Side-chain substitutions in a minibinder against a Bacteroidales DUF1893 protein

An arginine on a loop marked the site on the target, a DUF1893 domain-containing protein from Bacteroidales. Near it lay a patch of nonpolar side chains, and the starting 94-residue minibinder laid its third helix across both.

Target sequence: MKEELQDLIDLLHERKCSCVLRNGEIYTFERRGVEDLYALLREQSGLLLGADVADKVVGKGAAALMVLGRVRRVYADVLSEPAYGLLFQTGISVSYGRLVSAIRNRAGNGWCPVETLCRDKETAEECLPLIAGFVERLRI

Starting binder sequence: NEALEALKGDIKALLESKSIDEDDVEGALKRVKGLRKSFPIKEDFESFVYAVLYLFEEKADEEEDEEERERLLRRLERQAEEVLEEAREEEERN

The predicted pose of the binder on its target:
Amino acid sequence: MKEELQDLIDLLHERKCSCVLRNGEIYTFERRGVEDLYALLREQSGLLLGADVADKVVGKGAAALMVLGRVRRVYADVLSEPAYGLLFQTGISVSYGRLVSAIRNRAGNGWCPVETLCRDKETAEECLPLIAGFVERLRI
Amino acid sequence: NEALEALKGDIKALLESKSIDEDDVEGALKRVKGLRKSFPIKEDFESFVYAVLYLFEEKADEEEDEEERERLLRRLERQAEEVLEEAREEEERN
């Protein structure tokens, strides 16, 4: 647990949000999964560069987007092992409440969609097209 | 692909409707399964299945009746997994 992130962690738990980002100012996001991080990377990547992030659930897809955005520090209430691997490789400072083998789907009987789609990819760059494809297909 | 575009249109109409039921879910996912060969790359098909699942789960969360909501969510997860499992088995045979 990082003392410098504690105020972000407090906000994460006090507000109806899934993610709190600090880069000069503080921003909160409410959407589940990777949608908000993907939008930031595409449209406002400067907010990710060097940011501190507190997030409720970080799987491999979210980690990949944080790597590509060059986030500085991440705290996750729940962090998956595949996500940890990506963050650790890149030197992003990471801490967590729980480390789990994978982010699960709603039923708990399998992996969540993005965790599954990215499963066999080794780098954040390899994950991006799959994340982009998934997010864009949500626009049916 | 005309069948794919027709399915997308029908899914959009369901998502814009007042509510959906288990028959809507069953019919939509059977049509998704039938489009397997329209996606030469397995990962593209899986992404499509997951996107459909995600959208219907958000729609199901709008259901105020807790028992009906749980039935819809269980059906969505079960049928999507069946579709994905068949795609994995097809890959193994090839």
């Amino acid at each position: 647990m990082k003392e410098e992130l504690q105020d972000l962690i407090d906000l994460l738990h006090e507000r109806k949000c899934s993610c709190v980002l600090r880069n000069g100012e503080i921003y909160t996001f409410e959407r589940r999964g990777v949608e908000d991080l993907y939008a930031l990377l595409r449209e406002q990547s400067g907010l990710l560069l060097g940011a501190d992030v507190a997030d409720k659930v970080v799987g491999k897809g979210a980690a990949a987007l944080m790597v590509l955005g060059r986030v500085r520090r991440v705290y996750a209430d729940v962090l998956s092992e595949p996500a940890y691997g990506l963050l650790f490789q890149t030197g992003i400072s990471v801490s967590y409440g729980r480390l789990v083998s994978a982010i699960r789907n709603r039923a708990g009987n399998g992996w969540c969609p993005v965790e599954t789609l990215c499963r066999d990819k080794e780098t954040a760059e390899e994950c991006l097209p799959l994340i982009a494809g998934f997010v864009e297909r949500l626009r049916i | 692909n005309e069948a794919l575009e027709a399915l997308k249109g029908d899914i959009k109409a369901l998502l814009e409707s007042k509510s959906i039921d288990e028959d809507d879910v069953e019919g939509a996912l059977k049509r998704v399964k039938g489009l397997r060969k329209s996606f030469p790359i397995k990962e593209d098909f899986e992404s499509f299945v997951y996107a459909v699942l995600y959208l219907f789960e958000e729609k199901a969360d709008e259901e105020e009746d807790e028992e009906e909501r749980e039935r819809l969510l269980r059906r969505l997860e079960r049928q999507a997994e069946e579709v994905l499992e068949e795609a994995r088995e097809e890959e193994e045979r090839n």

Every complex described here was modeled, and every binding outcome was a prediction rather than a measurement. Each design was made from the current lead, the best design up to that point, and compared with it.

1. Relative to the starting binder, Val25→Met/Tyr54→Asp was predicted to strongly disfavor complex formation. Val25, in helix 2, had made no lasting target contact, whereas Tyr54, in helix 3, had rested on target Phe134 and Leu138. The variant could not be placed reliably. Putting a charge against nonpolar groups was the likelier cause, although the substitutions were not separated.

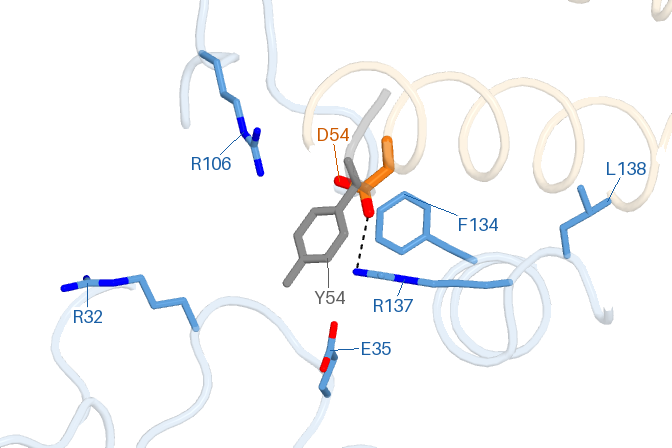
Tyr54→Asp near target Phe134 and Leu138, with the old side chain gray, the new one orange and target residues blue. Dashes in these pictures mark polar contacts in a single prediction; some don't hold up in repeat predictions, and the text doesn't count them.

2. Lys12→Glu/Glu57→Asn was expected to weaken the complex. Lys12, in helix 1, had only grazed target Ile140, while Glu57, in helix 3, had formed a salt bridge with target Arg106. No dependable arrangement emerged for the variant. Losing that charge pair may have mattered, but so may the charge reversal at position 12.

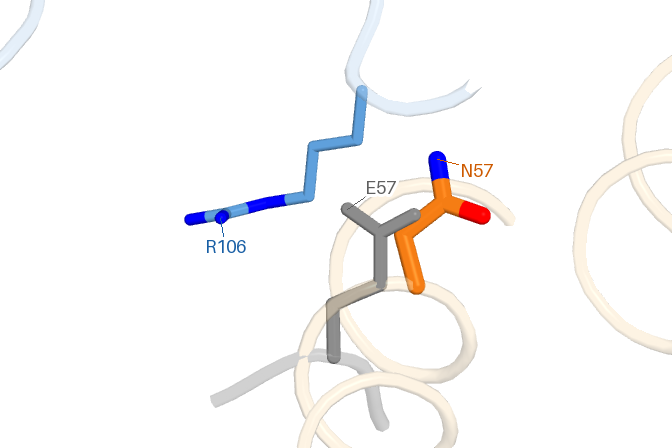
Glu57→Asn beside target Arg106.

3. Modeling suggested that Glu58→Asp enhanced recognition of the target, and this design became the current lead. The substitution shortened an acidic side chain in helix 3 by one carbon. Neither version held a steady contact with the target at this stage, so the contacts did not explain the gain.

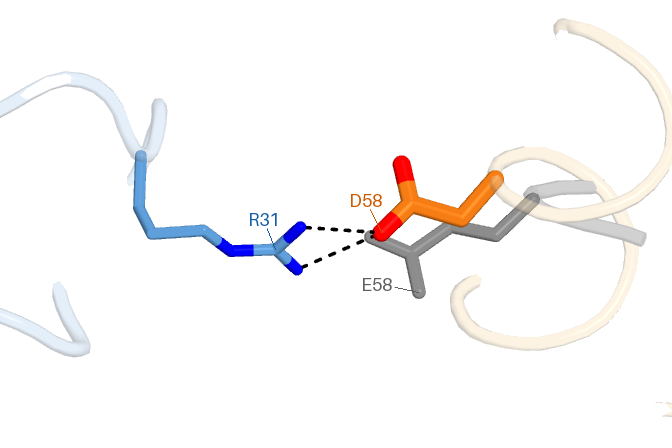
Glu58→Asp, shown with target Arg31.

4. The Glu57→Asp substitution seemed to hurt predicted binding badly. Glutamate had both lain against target Arg106 and paired with its charge, while the aspartate variant gave no trustworthy complex. Since the charge was preserved, the loss suggested that reach mattered here, or that the helix tolerated aspartate poorly.

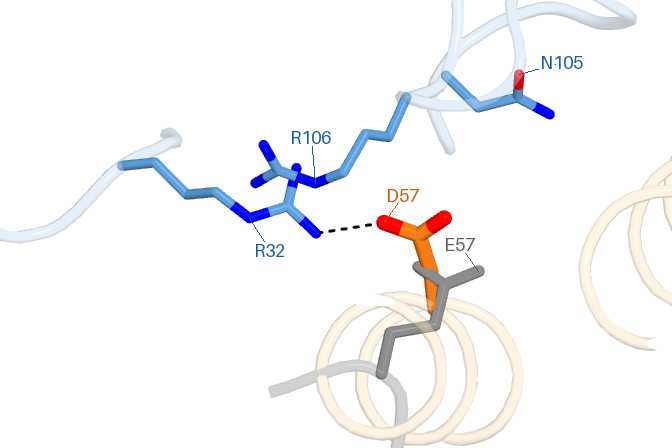
Glu57→Asp with target Arg32, Asn105 and Arg106.

5. With Lys8→Met/Tyr54→His in place, the binder was predicted to bind far worse. Lys8, in helix 1, had merely brushed target Ile140. In the current lead, Tyr54 covered target Phe134 and Leu138 and hydrogen-bonded to target Glu35 and the Arg32 backbone. The smaller, more polar histidine may have filled that role poorly, but the variant's placement was uncertain and either substitution could have contributed.

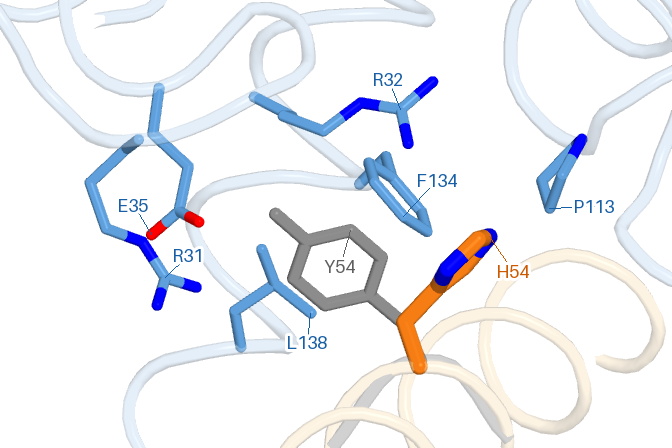
Tyr54→His, laid onto the earlier design's pose, among target Arg32, Glu35, Phe134 and Leu138.

6. With Lys12→Arg/Ser47→Val, computed binding was stronger than for the current lead, and both were carried forward. Arg12 hydrogen-bonded to the backbone of target Ile140, a residue the lysine had leaned against. In helix 3, Val47 traded serine's hydrogen bond to target Arg137 for packing against target Leu117, Gly133 and Phe134, a surface suited to a small nonpolar group. Binder Lys8 also settled against target Ile140, while the binder's Asp44 lost its salt bridge to target Arg137 and its Tyr54 lost the hydrogen bond to target Glu35.

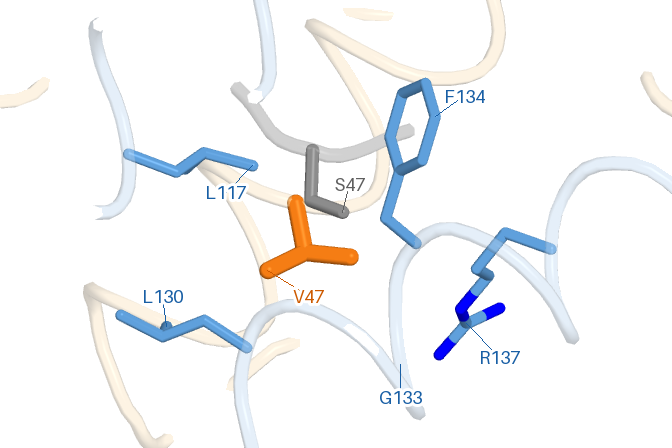
Ser47→Val among target Leu117, Gly133, Phe134 and Arg137.

7. Relative to the current lead, Arg12→Lys seemed to leave modeled complex formation unaffected, and Arg12 stayed. Lysine gave up the backbone hydrogen bond and scarcely reached target Ile140. Because this reversal kept Val47 at no evident cost, it pointed to the valine as the main source of the preceding gain.

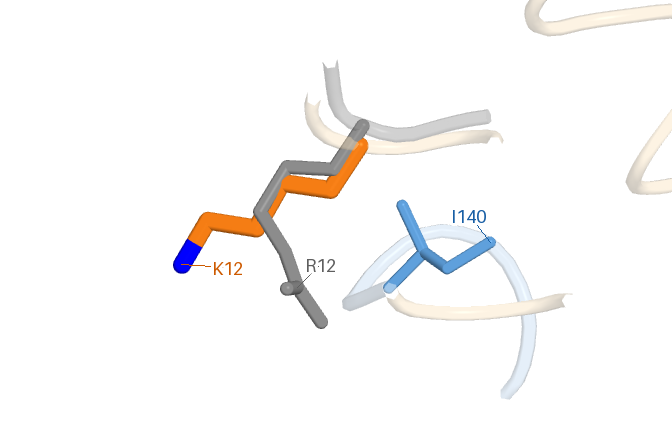
Arg12→Lys beside target Ile140.

8. Arg12→Val was expected to weaken the complex. Valine lay against target Ile140 without the hydrogen bond, and binder Lys8 came close to the like-charged target Arg137. Lysine had lost the same bond harmlessly, so a long, positively charged side chain probably mattered more than the bond itself.

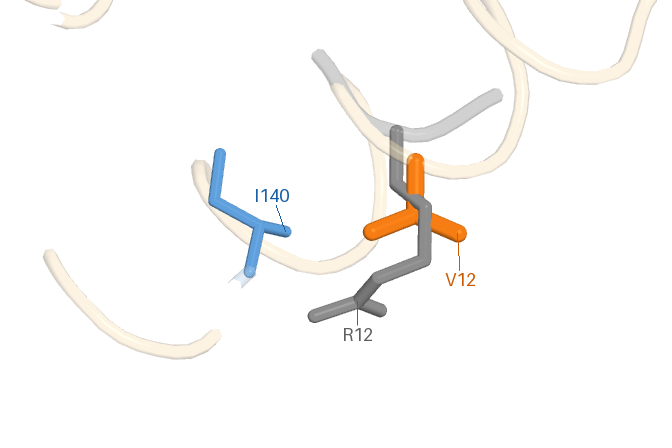
Arg12→Val beside target Ile140.

9. Modeling suggested that Glu77→Ser enhanced recognition, and this design became the current lead. In helix 4, glutamate had hydrogen-bonded to target Asn105 and pressed against it and Ala107. Serine bonded to both target Asn105 and Asn109, and binder Glu57 gained a backbone hydrogen bond with target Arg106. A small hydroxyl group may have fitted this polar loop more comfortably.

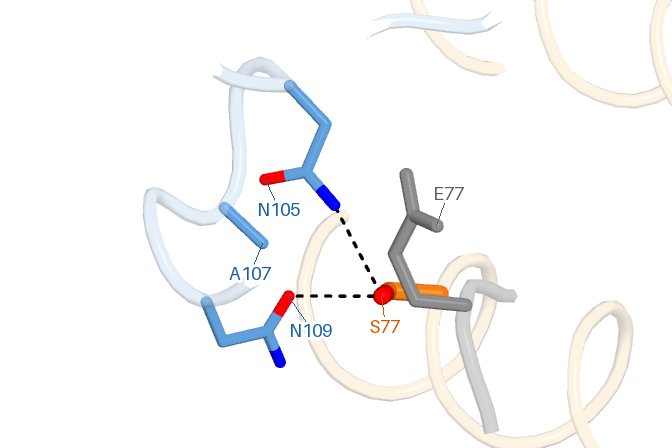
Glu77→Ser with target Asn105, Ala107 and Asn109.

10. The Ser77→Tyr substitution seemed to do little to predicted binding, and serine was retained. Tyrosine replaced serine's hydrogen bonds with packing against target Asn105 and Ala107. Elsewhere, binder Tyr54 and Glu57 gained polar links to target Glu35 and Arg32 respectively, while binder Lys8 approached the like charge of target Arg137. Position 77 evidently had room for a ring, and gains and losses may have balanced.

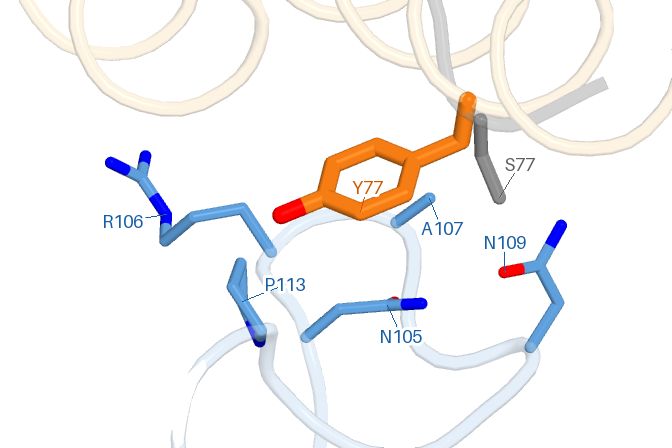
Ser77→Tyr near target Asn105, Ala107 and Asn109.

11. With Tyr54→Met/Ser77→Gln in place, the binder was predicted to bind far worse. Methionine still met target Phe134 and Leu138, while glutamine rested on target Ala107 without serine's hydrogen bonds. Target Arg106 lost its backbone hydrogen bond with binder Glu57 and a salt bridge that binder Asp58 had by then formed. Since position 77 had tolerated tyrosine, suspicion fell on the missing ring at 54, though this design did not isolate it.

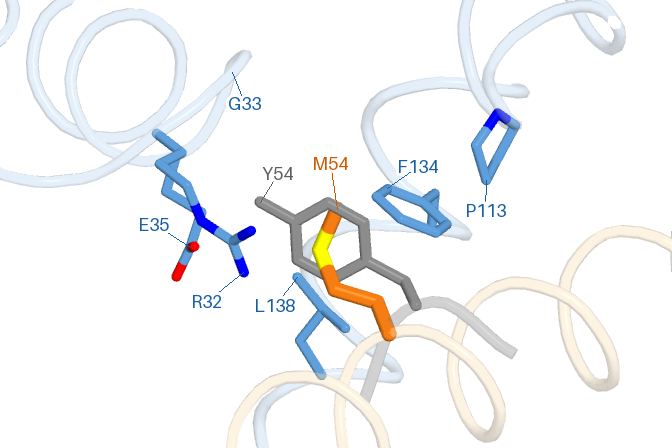
Tyr54→Met among target Pro113, Phe134 and Leu138.

12. With Arg12→Phe, computed binding was much weaker than for the current lead. The ring lay against target Ile140 but could not hydrogen-bond to its backbone, and binder Lys8 lost its packing there. As with valine, a nonpolar contact seemed a poor exchange for a flexible positive group near the end of the target chain.

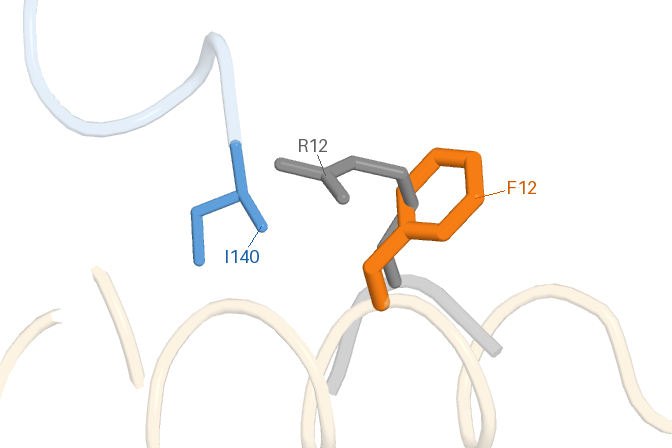
Arg12→Phe beside target Ile140.

13. Relative to the current lead, Ala51→Phe was predicted to strongly disfavor complex formation. Alanine's methyl group, in helix 3, had nestled against target Phe134 and Arg137. The variant found no convincing placement, probably because a bulky ring could not fit where the two proteins approached so closely.

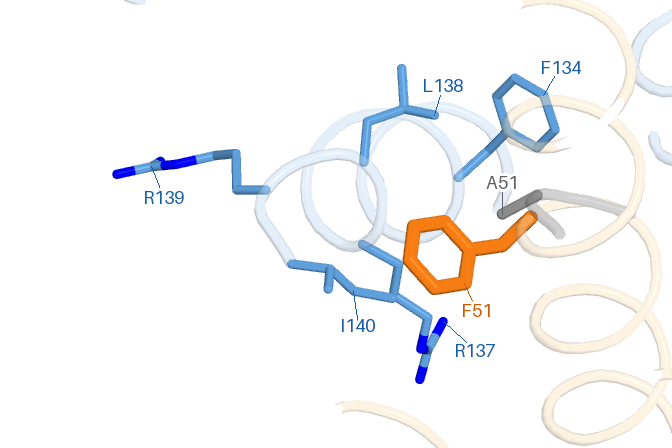
Ala51→Phe with target Phe134, Arg137 and Leu138.

14. Phe39→Ser/Phe48→Gln was expected to weaken the complex greatly. Both rings, one in a loop and one in helix 3, had only skimmed target Arg137. Ser39 made no lasting contact, whereas Gln48 lay against that arginine and binder Asp44 regained its salt bridge to it. These contacts did not account for the loss; the phenylalanines may instead have supported the binder's own fold.

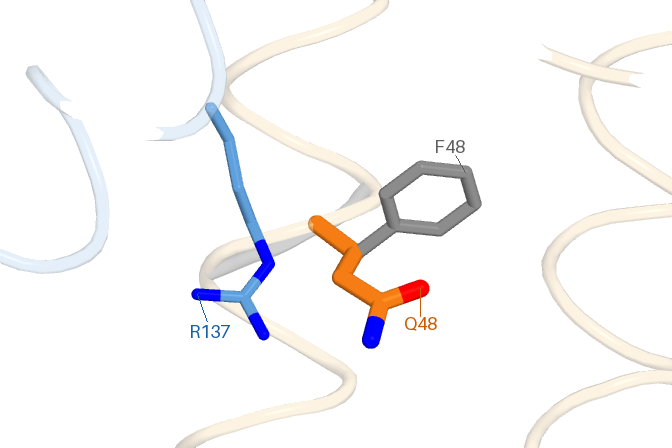
Phe48→Gln beside target Arg137.

15. Modeling suggested that Phe39→Gln/Asp58→Asn did not appreciably affect recognition, and neither was kept. Gln39 had no steady target contact, and Asn58 replaced the salt bridge to target Arg106 with a hydrogen bond. Binder Glu43 lost its links to target Lys121 and Leu130, while binder Asp44 paired with target Arg137. Tolerance of a polar residue at 39 hinted that Phe48 had been the more serious loss in the preceding design.

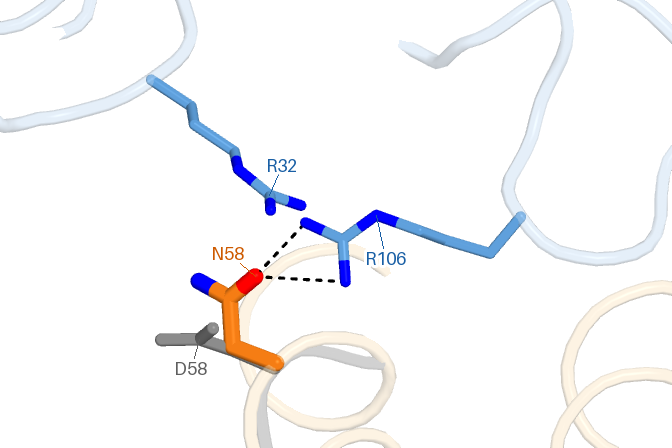
Asp58→Asn with target Arg32 and Arg106.

16. The Glu46→Ala/Leu73→Tyr pair seemed to help predicted binding, and this design became the current lead. Position 46, in helix 3, still only brushed target Leu117, and Tyr73, in helix 4, lay against target Arg106 and Ala107 as leucine had. Binder Tyr50 lost its packing with target Phe134, and binder Glu57 its backbone hydrogen bond with target Arg106. The contacts left the gain unexplained; a broad ring against arginine or alanine's preference for helices could have contributed.

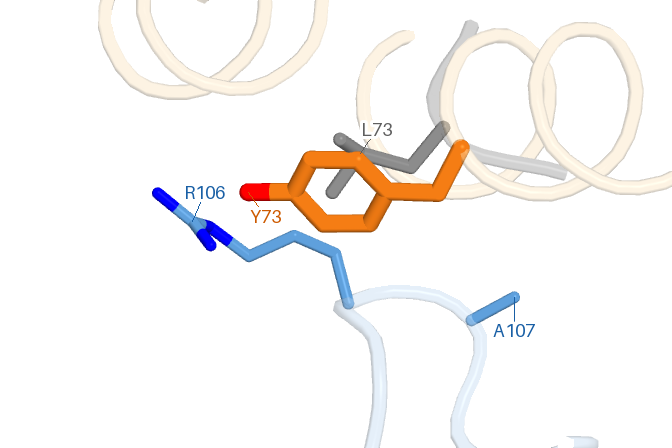
Leu73→Tyr beside target Arg106 and Ala107.

17. With Asp61→Trp in place, the binder was predicted to bind worse. Aspartate, in helix 3, had formed salt bridges with target Arg32 and Arg106. Tryptophan only lay against the latter, and binder Glu57 lost its packing there. Added surface apparently could not replace a negative charge serving both arginines.

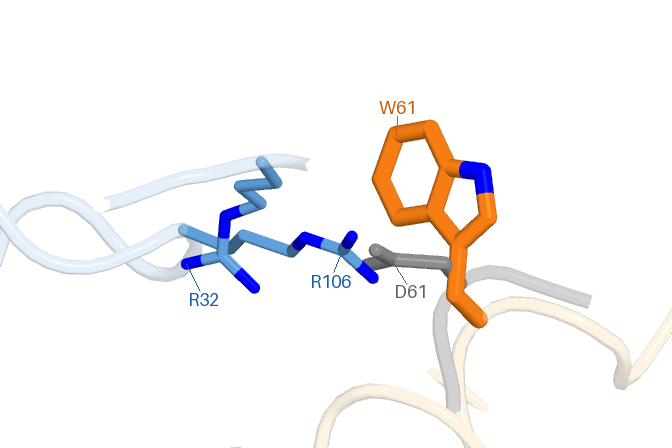
Asp61→Trp with target Arg32 and Arg106.

18. With Glu43→Trp/Ala51→Met, computed binding was much weaker than for the current lead. Glu43, in helix 3, had paired with target Lys121 and touched target Leu130, while Ala51 had sat against target Phe134 and Arg137. The variant could not be positioned with confidence. Crowding at 51 would agree with the earlier phenylalanine result, although the lost charge may also have counted.

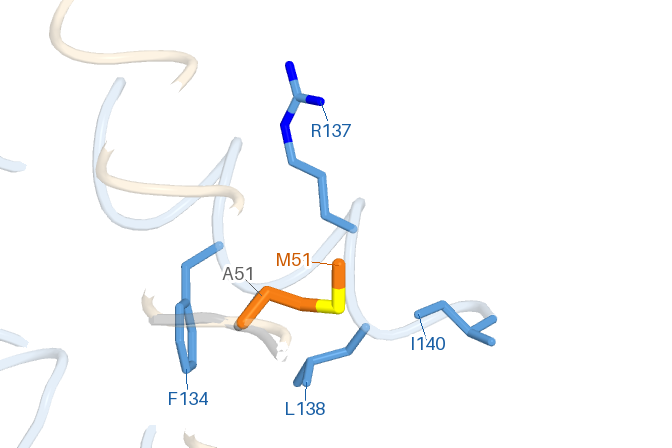
Ala51→Met among target Phe134, Arg137, Leu138 and Ile140.

19. Relative to the current lead, Glu57→Asp/Gln79→Glu was predicted to disfavor complex formation. Position 79, in helix 4, had no lasting target contact in either form. Asp57 paired with target Arg32 instead of resting on target Arg106, which also lost its contacts with binder Asp58 and Tyr73. Together with design 4, this suggested that shortening residue 57 was the likelier cause.

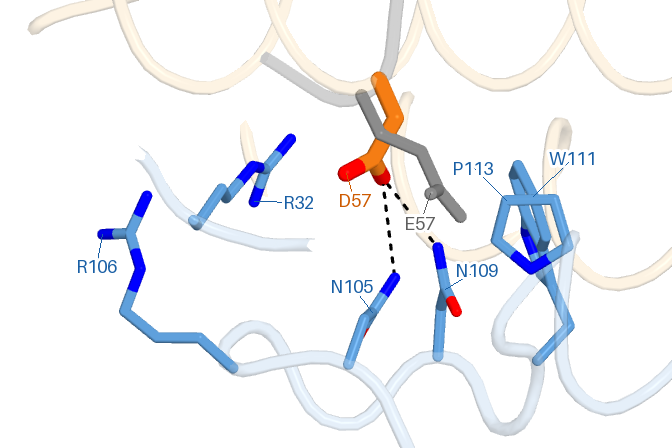
Glu57→Asp near target Arg32, Asn105 and Arg106.

The best design overall was design 16, which carried Lys12→Arg/Glu46→Ala/Ser47→Val/Glu58→Asp/Leu73→Tyr/Glu77→Ser. It was predicted to bind far better than the starting binder, and its interface was modeled with confidence.

Final binder sequence: NEALEALKGDIRALLESKSIDEDDVEGALKRVKGLRKSFPIKEDFAVFVYAVLYLFEDKADEEEDEEERERLYRRLSRQAEEVLEEAREEEERN

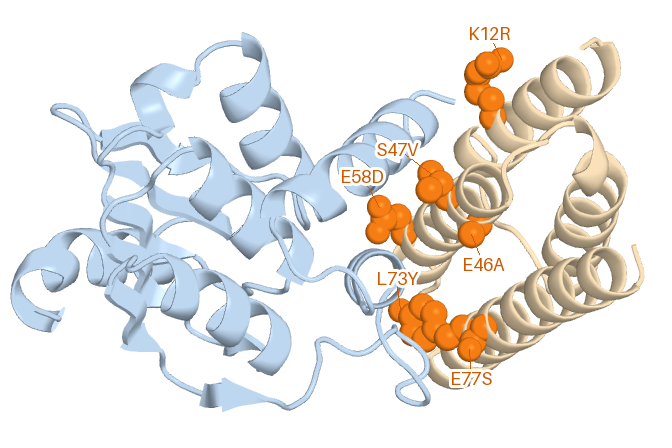
The final complex, with the target pale blue, the binder pale orange and side chains that differ from the start as orange spheres.

The predictions favored a binder whose helix 3 presented a largely nonpolar face, made of Val47, Tyr50, Ala51, Tyr54 and Leu55, to the target surface around Pro113, Leu117, Phe134 and Leu138. Valine suited position 47, and position 51 did best kept small. Every design that replaced Tyr54 fared far worse, though each carried a second substitution. Tyr50 and Leu55 were never varied.

Around target Arg106 and Arg32, the predictions favored a full-length glutamate at binder position 57, aspartate at 61, and aspartate or perhaps asparagine at 58, with Tyr73 alongside. Serine or tyrosine at binder position 77 suited the target's Asn105 loop, and arginine or lysine at 12 suited the region of target Ile140. They disfavored bulk at 51, a shortened side chain at 57, tryptophan at 61, nonpolar residues at 12 and, less certainly, the loss of binder Phe48.